Side-chain changes in a nanobody against a sugar O-acyltransferase

A surface that mixes nonpolar side chains with amides, carboxylates and exposed backbone poses a chemical problem: a binder must cover the greasy parts while compensating the polar groups for the water they lose. This site on a sugar O-acyltransferase from Enterobacterales presented such a mixture to a series of nanobody variants. Every structure and every effect on binding described here came from computation, and none was measured in an experiment.

Target sequence: MKKNLLILGAGGHGRCIAEVAALTGEYSQVDFLDDSWQTEAEQVSNIIGRMEHLAEHKYAFSHIIIGVGNNSVREKLQAEVLAQSMNLATLVHPTAFISPSAQIGRGTVVFAGVVIGPNTRVGDNVIVNCNSTIDHDGFVDDFAHLGVGVQLAGSSQIGRSVFIQAGSCAGFGAVAEPYAVFAPGSVLKSRV

Starting nanobody: EVQLVESGGGLVQPGGSLRLSCAASGFTSSDYSMSWVRQAPGKGLEWIGRIHIDGGLVYNPSLKSLVTISRDNSKNTLYLQMNSLRAEDTATYYCARYNIFKLGLDYWGQGTTVTVSS

Folding the sequences together gives this model.
Amino acid sequence: MKKNLLILGAGGHGRCIAEVAALTGEYSQVDFLDDSWQTEAEQVSNIIGRMEHLAEHKYAFSHIIIGVGNNSVREKLQAEVLAQSMNLATLVHPTAFISPSAQIGRGTVVFAGVVIGPNTRVGDNVIVNCNSTIDHDGFVDDFAHLGVGVQLAGSSQIGRSVFIQAGSCAGFGAVAEPYAVFAPGSVLKSRV
Amino acid sequence: EVQLVESGGGLVQPGGSLRLSCAASGFTSSDYSMSWVRQAPGKGLEWIGRIHIDGGLVYNPSLKSLVTISRDNSKNTLYLQMNSLRAEDTATYYCARYNIFKLGLDYWGQGTTVTVSS
């Protein structure tokens, strides 16, 4: 039986997640909660209420995913989802390649063209954006965000809530301390 | 050919109740999420609620206390029960089918008009 997905956040990121969900063939319905929702506005859209309405939808949706790119906001929203005992979805774009020995946490989304190598572990509620690579034996902690085209060689260690922006890269053994932010096109330091 | 035909509209007094029907043909309505939408004169479209394939229900919070959506799979028909009607509920009421690939409603009925007046 196909699932029903509720996405928290209807911005650009949330809409990209909705497309991934549609392409998986596992979902029959995708709706959003977003704080831009207004009762008197035109509502022939997938936005069905505000974030405060989350508990009202506990039984209408089998799975929830956070569609907000900001790492700290995503962490807070995950705590609210779990407090309601709702199920977090993990979404993988059909064109992504995930090694059979890799592990992907709950609430994580993996976009188009991503490659995740052998023995790599990706935590909960991570964003692995389009065309990124996390090569063998990597570790990406909870709530991190790897932007489009991020290229990490083997044995990377990416801390909690790290944000690595588009086109950044790293050689073998890259390290990013928790909460670090890397500008687009950065070269991350490796362990020596 | 996919068709949706709403019926059951008409004149009703304030405080009254009305049940609208949406007969589906050309597809099995239980294979899709189905919505009710309304448009008051001179206003934009307002989503009322949805019934999912598994029977789960989602309502516009501002209308939740006024409406109930149901489906009779043996008749391929969707229903909208409305209670405690007010003049502001005067509108054309549509049913529509959800398409996951459009993330939106792809087929609409012609609508049925409800007028709430003394």

Residues are numbered sequentially along each chain, without an antibody numbering scheme. In the starting model, the nanobody's three binding loops, CDR1 to CDR3, gathered around the target strand carrying Q29, V30 and D31, while its framework covered target loop residues including V44 and I48. Each mutant was made from and compared with the template, meaning the best design up to that point.

G56A, in CDR2, was predicted to strengthen binding. The glycine had made no consistent contact, whereas alanine rested against target A60 in a helix. The added methyl probably filled a small nonpolar gap. Although binder V58 lost its contact with target I48, this mutant became the template.

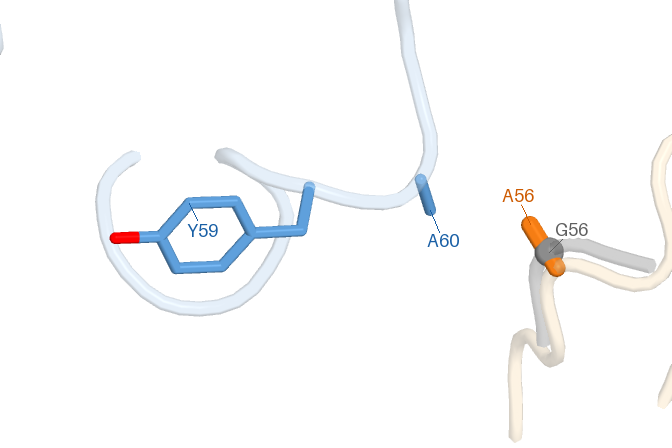
G56A is shown with target Y59 and A60, with the old side chain in gray, the new one in orange and target residues in blue. Here and below, any dashes link polar atoms that lie close in one sampled model; a bond that most other predictions lack is treated as absent in the text.

L103F+G104E, in CDR3, was predicted to weaken binding. Binder L103 had lain against target A18 and V30, with a hydrogen bond from its backbone to target N46. Phenylalanine kept all of these and also reached target E19 and A22. Binder G104 had grazed target N46, but glutamate found no lasting partner. Either the bulky ring or the new charge could have been responsible, and wider contact was evidently not enough.

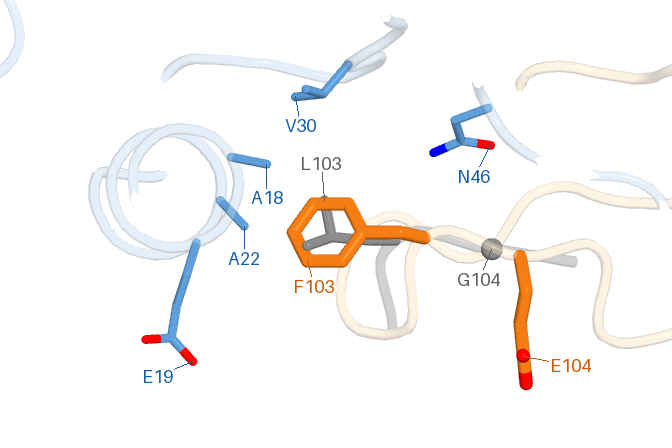
L103F+G104E is shown with target A18, E19, A22, V30 and N46.

Predicted binding also weakened with Y98V in CDR3. Tyrosine had packed against target S28 and Q29 and hydrogen-bonded to the backbone of target V30, while valine scarcely reached Q29. Other contacts shifted, including the loss of hydrogen bonds from binder H52 and L103. Valine apparently lacked both the length and the hydroxyl needed to engage this strand.

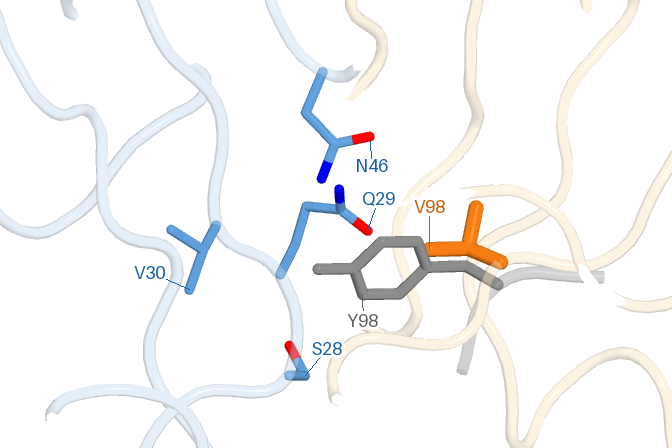
Y98V is shown with target S28, Q29, V30 and N46.

A56V was predicted to weaken binding, so the template kept alanine. Both side chains touched target A60, and the contacts did not explain the difference. One possibility is that the space suited a methyl group better than either glycine or a branched side chain.

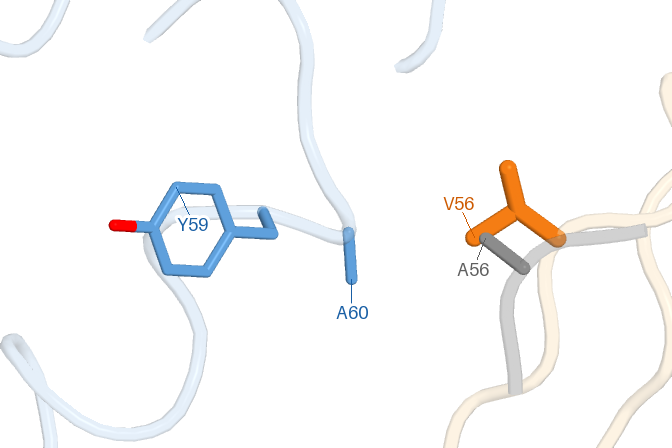
A56V is shown with target Y59 and A60.

Next along CDR2, L57G weakened binding in the prediction. Leucine and glycine each only brushed target A60, but binder L103, in another loop, lost contact with target V30. The cost may have been indirect, since glycine makes a backbone more flexible and removes a side chain that could support its neighbours.

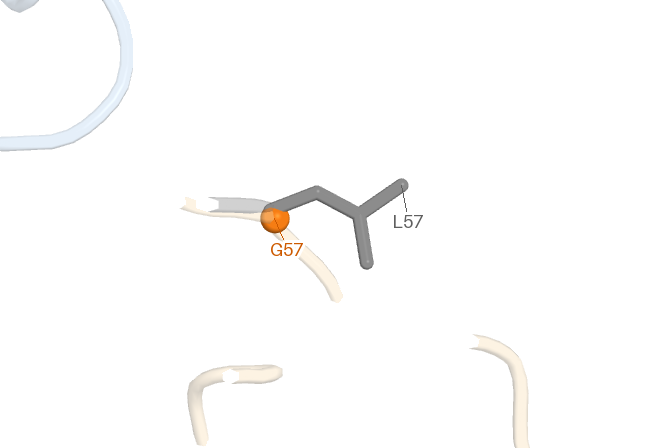
L57G is shown, with no target residue close enough to be drawn.

For L103H, the prediction was weaker binding. Histidine preserved the backbone hydrogen bond to target N46 and the contact with target A18, but exchanged target V30 for E19. A polar ring was probably a poorer match than leucine for the alanine and valine surface.

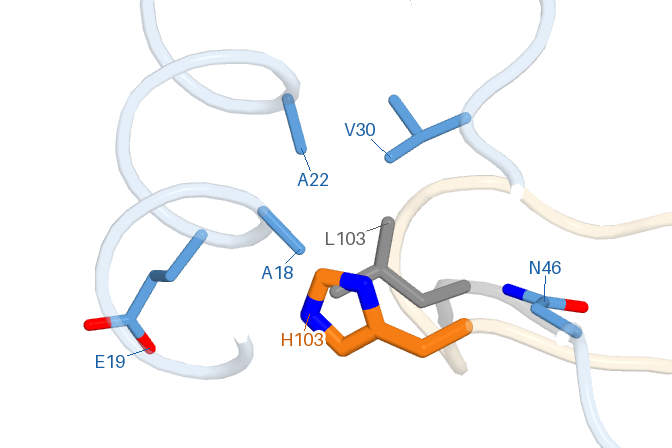
L103H is shown with target A18, E19, A22, V30 and N46.

R50L+G104R was predicted to weaken binding greatly. In the template, R50 in CDR2 had leaned on target Q29 and formed a salt bridge with target D31, while binder G104 lay just within reach of target N46. The mutant could not be placed reliably on the target, so there were no new contacts to interpret. Losing the charge pair was a plausible cause, although this mutant alone could not separate the two mutations.

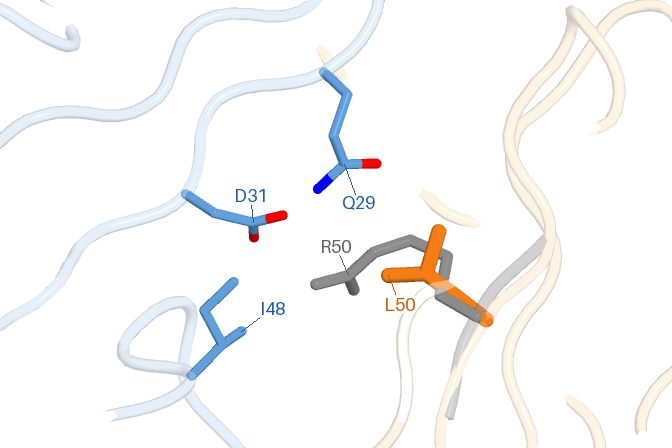
R50L is shown with target Q29, D31 and I48, with the double mutant laid onto the template's pose.

R50Y+I53P, both in CDR2, was expected to weaken binding. Tyrosine still met target Q29 and D31, but offered D31 a neutral hydrogen bond in place of the salt bridge. Binder I53 had packed against target S28, whereas proline only skimmed target M1 and S28. Nearby, binder H52 lost its hold on target A60 and F61, and binder D54 lost its hydrogen bond to target N4. The missing charge and a loop distorted by proline may both have contributed.

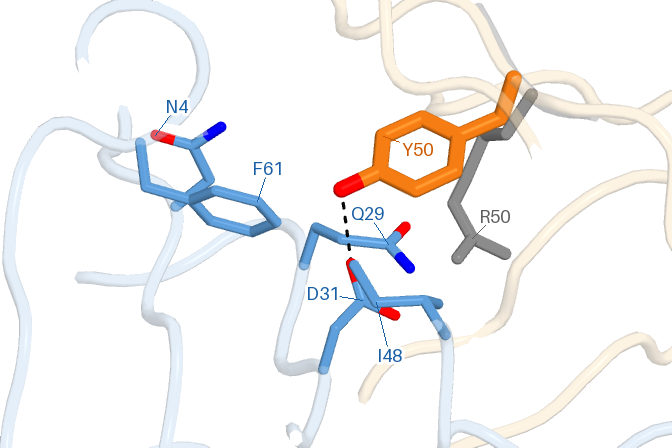
R50Y is shown with target N4, Q29, D31, I48 and F61.

Moving a methyl branch in CDR3, through I100L, was predicted to weaken binding. Isoleucine had nestled among target A22, Y27, S28 and V30, and leucine retained only A22 and V30. Binder H52 and I53 also lost contacts, though the framework gained some. Because the two residues are isomers of similar hydrophobicity, shape was the likely difference.

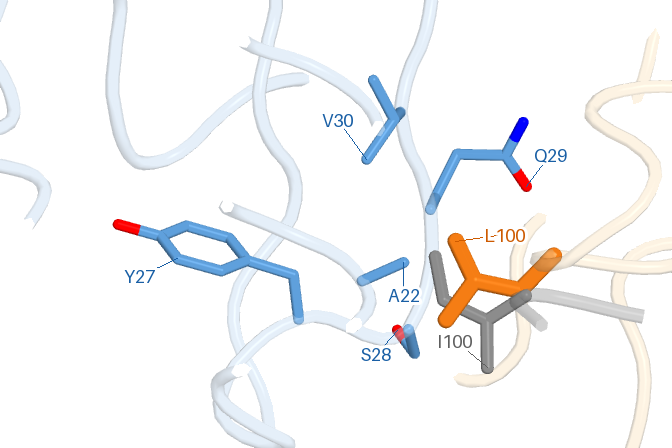
I100L is shown with target A22, Y27, S28, Q29 and V30.

S33Q, in CDR1, sharply weakened predicted binding. Serine had hydrogen-bonded to target Q29, and with glutamine no dependable bound arrangement emerged. Glutamine can form hydrogen bonds too, which suggested that its extra length was the difficulty.

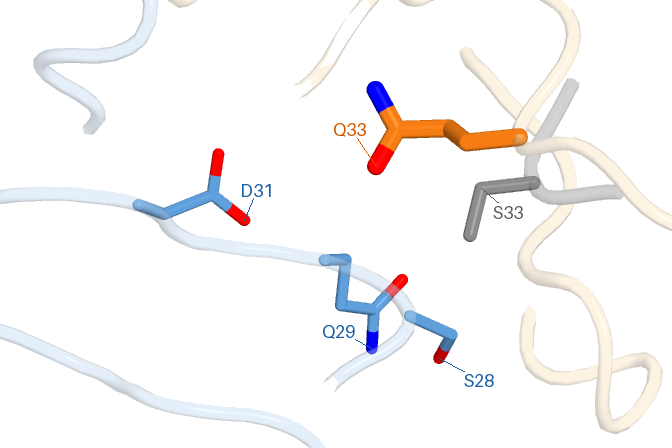
S33Q is shown with target S28, Q29 and D31.

R50L on its own was predicted to weaken binding severely. Leucine could not replace the salt bridge to target D31, and the nanobody's position on the target became uncertain. This mutation was therefore sufficient for a large loss without G104R. Target D31 seemed to need a polar partner, a role that tyrosine had perhaps partly filled.

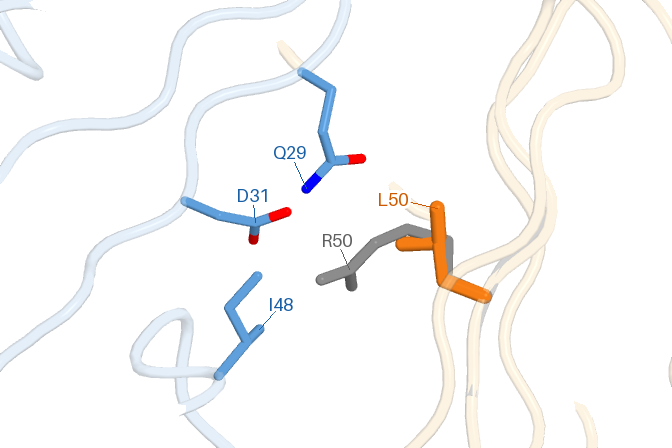
R50L is shown with target Q29, D31 and I48, with the single mutant laid onto the template's pose.

V58P, in CDR2, was predicted to strengthen binding. Valine had touched target F61, while proline covered both A60 and F61 of the target. Its compact ring may have fitted this nonpolar patch while restraining the binder's backbone. Binder P61 also gained contact with target H53, but that had happened in several less favourable mutants too. The template now carried G56A+V58P.

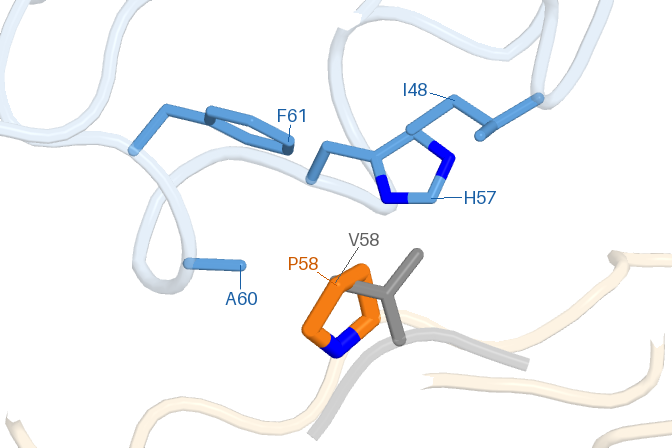
V58P is shown with target I48, H57, A60 and F61.

With S33K, binding was expected to be far weaker. Replacing the serine that bonded to target Q29 again left no trustworthy model of the complex. A neutral and a charged long side chain had now fared alike, pointing to limited room at this position.

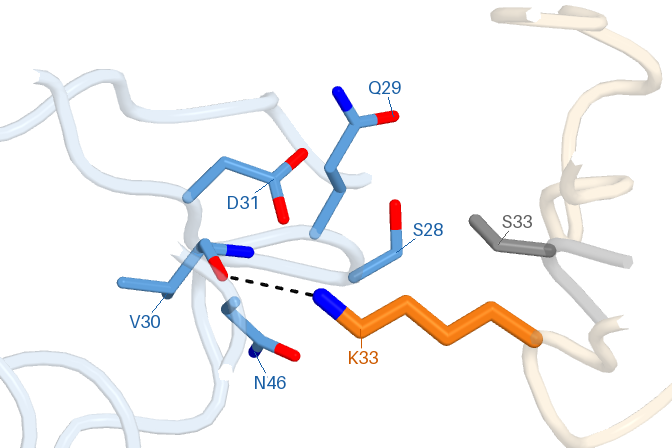
S33K is shown with target S28, Q29, V30, D31 and N46.

R50L+I100M was predicted to weaken binding drastically. In this template, R50 had engaged target Q29, D31 and the backbone of S45, while binder I100 lay against target A22, Y27, S28 and Q29. The mutant had no reliable placement. Since R50L alone had already caused a large loss, little could be concluded about methionine.

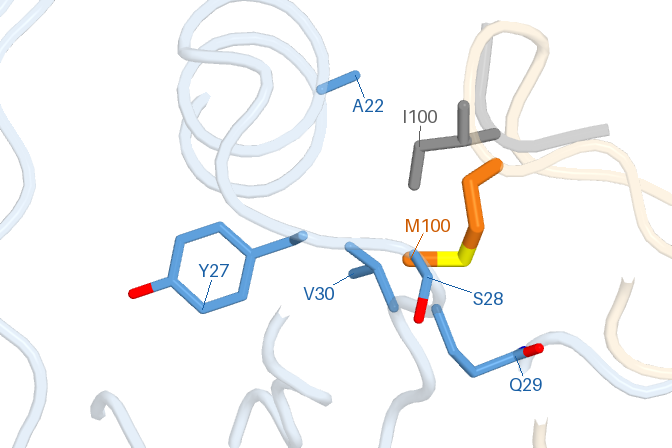
I100M is shown with target A22, Y27, S28, Q29 and V30, with the double mutant laid onto the template's pose.

S29F+H52F strengthened predicted binding, and both mutations joined the template. Binder position 29, in CDR1, made no consistent target contact before or after. In CDR2, F52 gave up histidine's hydrogen bonds to target N4 and the A60 backbone, and packed against target N4, Q29, A60 and F61. Binder R50 shifted its packing from target Q29 to D31. Nonpolar burial can outweigh hydrogen bonds that merely replace bonds to water, which made F52 the likelier contributor, but its effect was not isolated.

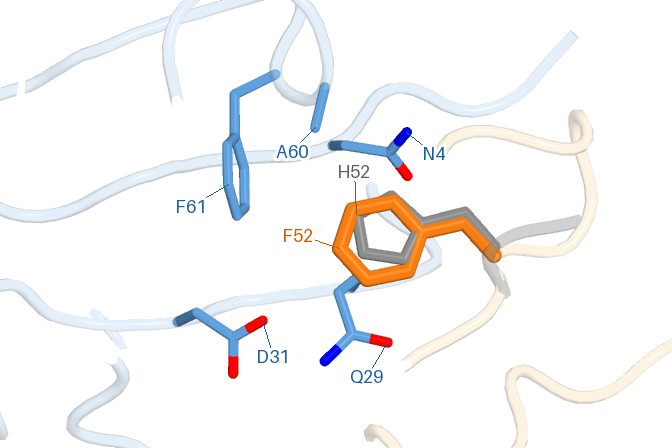
H52F is shown with target N4, Q29, D31, A60 and F61.

F52H+I53V was predicted to weaken binding. Histidine recovered its hydrogen bonds, and valine, like the template's isoleucine, only grazed target S28. Binder R50 moved its packing back to target Q29, while binder I100 and L103 lost contact with target Q29 and V30, respectively. The result fitted a preference for phenylalanine at binder position 52, although I53V could have shared the cost.

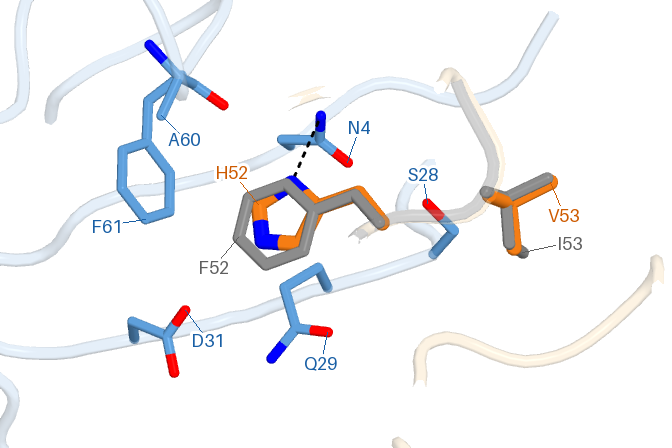
F52H+I53V is shown with target N4, S28, Q29, D31, A60 and F61.

The best design overall was S29F+H52F+G56A+V58P. Its interface was modelled with confidence, and it was predicted to bind far more strongly than the starting nanobody.

Final sequence: EVQLVESGGGLVQPGGSLRLSCAASGFTFSDYSMSWVRQAPGKGLEWIGRIFIDGALPYNPSLKSLVTISRDNSKNTLYLQMNSLRAEDTATYYCARYNIFKLGLDYWGQGTTVTVSS

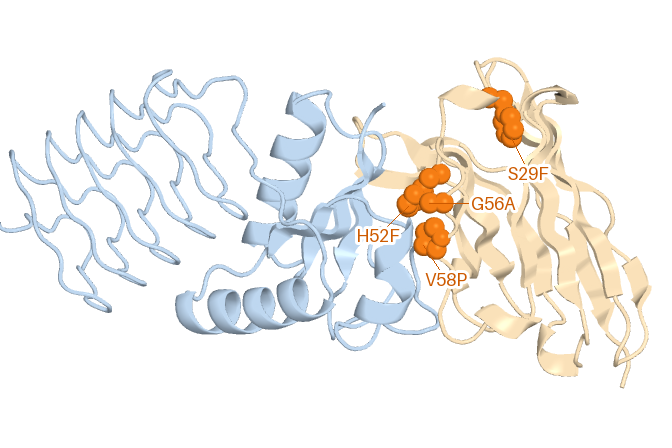
The final complex is shown with the target in pale blue, the binder in pale orange and the side chains of S29F+H52F+G56A+V58P as orange spheres.

Taken together, the predictions favoured a binder with closely fitted polar partners for the target's central strand: a small S33 for target Q29, a long, hydroxyl-bearing Y98 for the backbone of target V30, and a positive R50 for target D31. Around these they favoured nonpolar side chains of particular shapes. Binder I100 and L103 covered the target surface around A18, A22 and V30, while compact A56 and P58, probably helped by aromatic F52, covered the patch at target A60 and F61. Framework residues V37, L45, W47 and W108 lay over target V44 and I48, though their importance was not tested.

The changes to avoid, according to the same predictions, were long side chains at binder position 33, a purely nonpolar residue facing target D31, a short one at binder position 98, and glycine at binder position 57. Even modest changes to the packing residues, such as A56V, I100L and L103H, were disfavoured, and added contacts or hydrogen bonds did not by themselves signal a better design.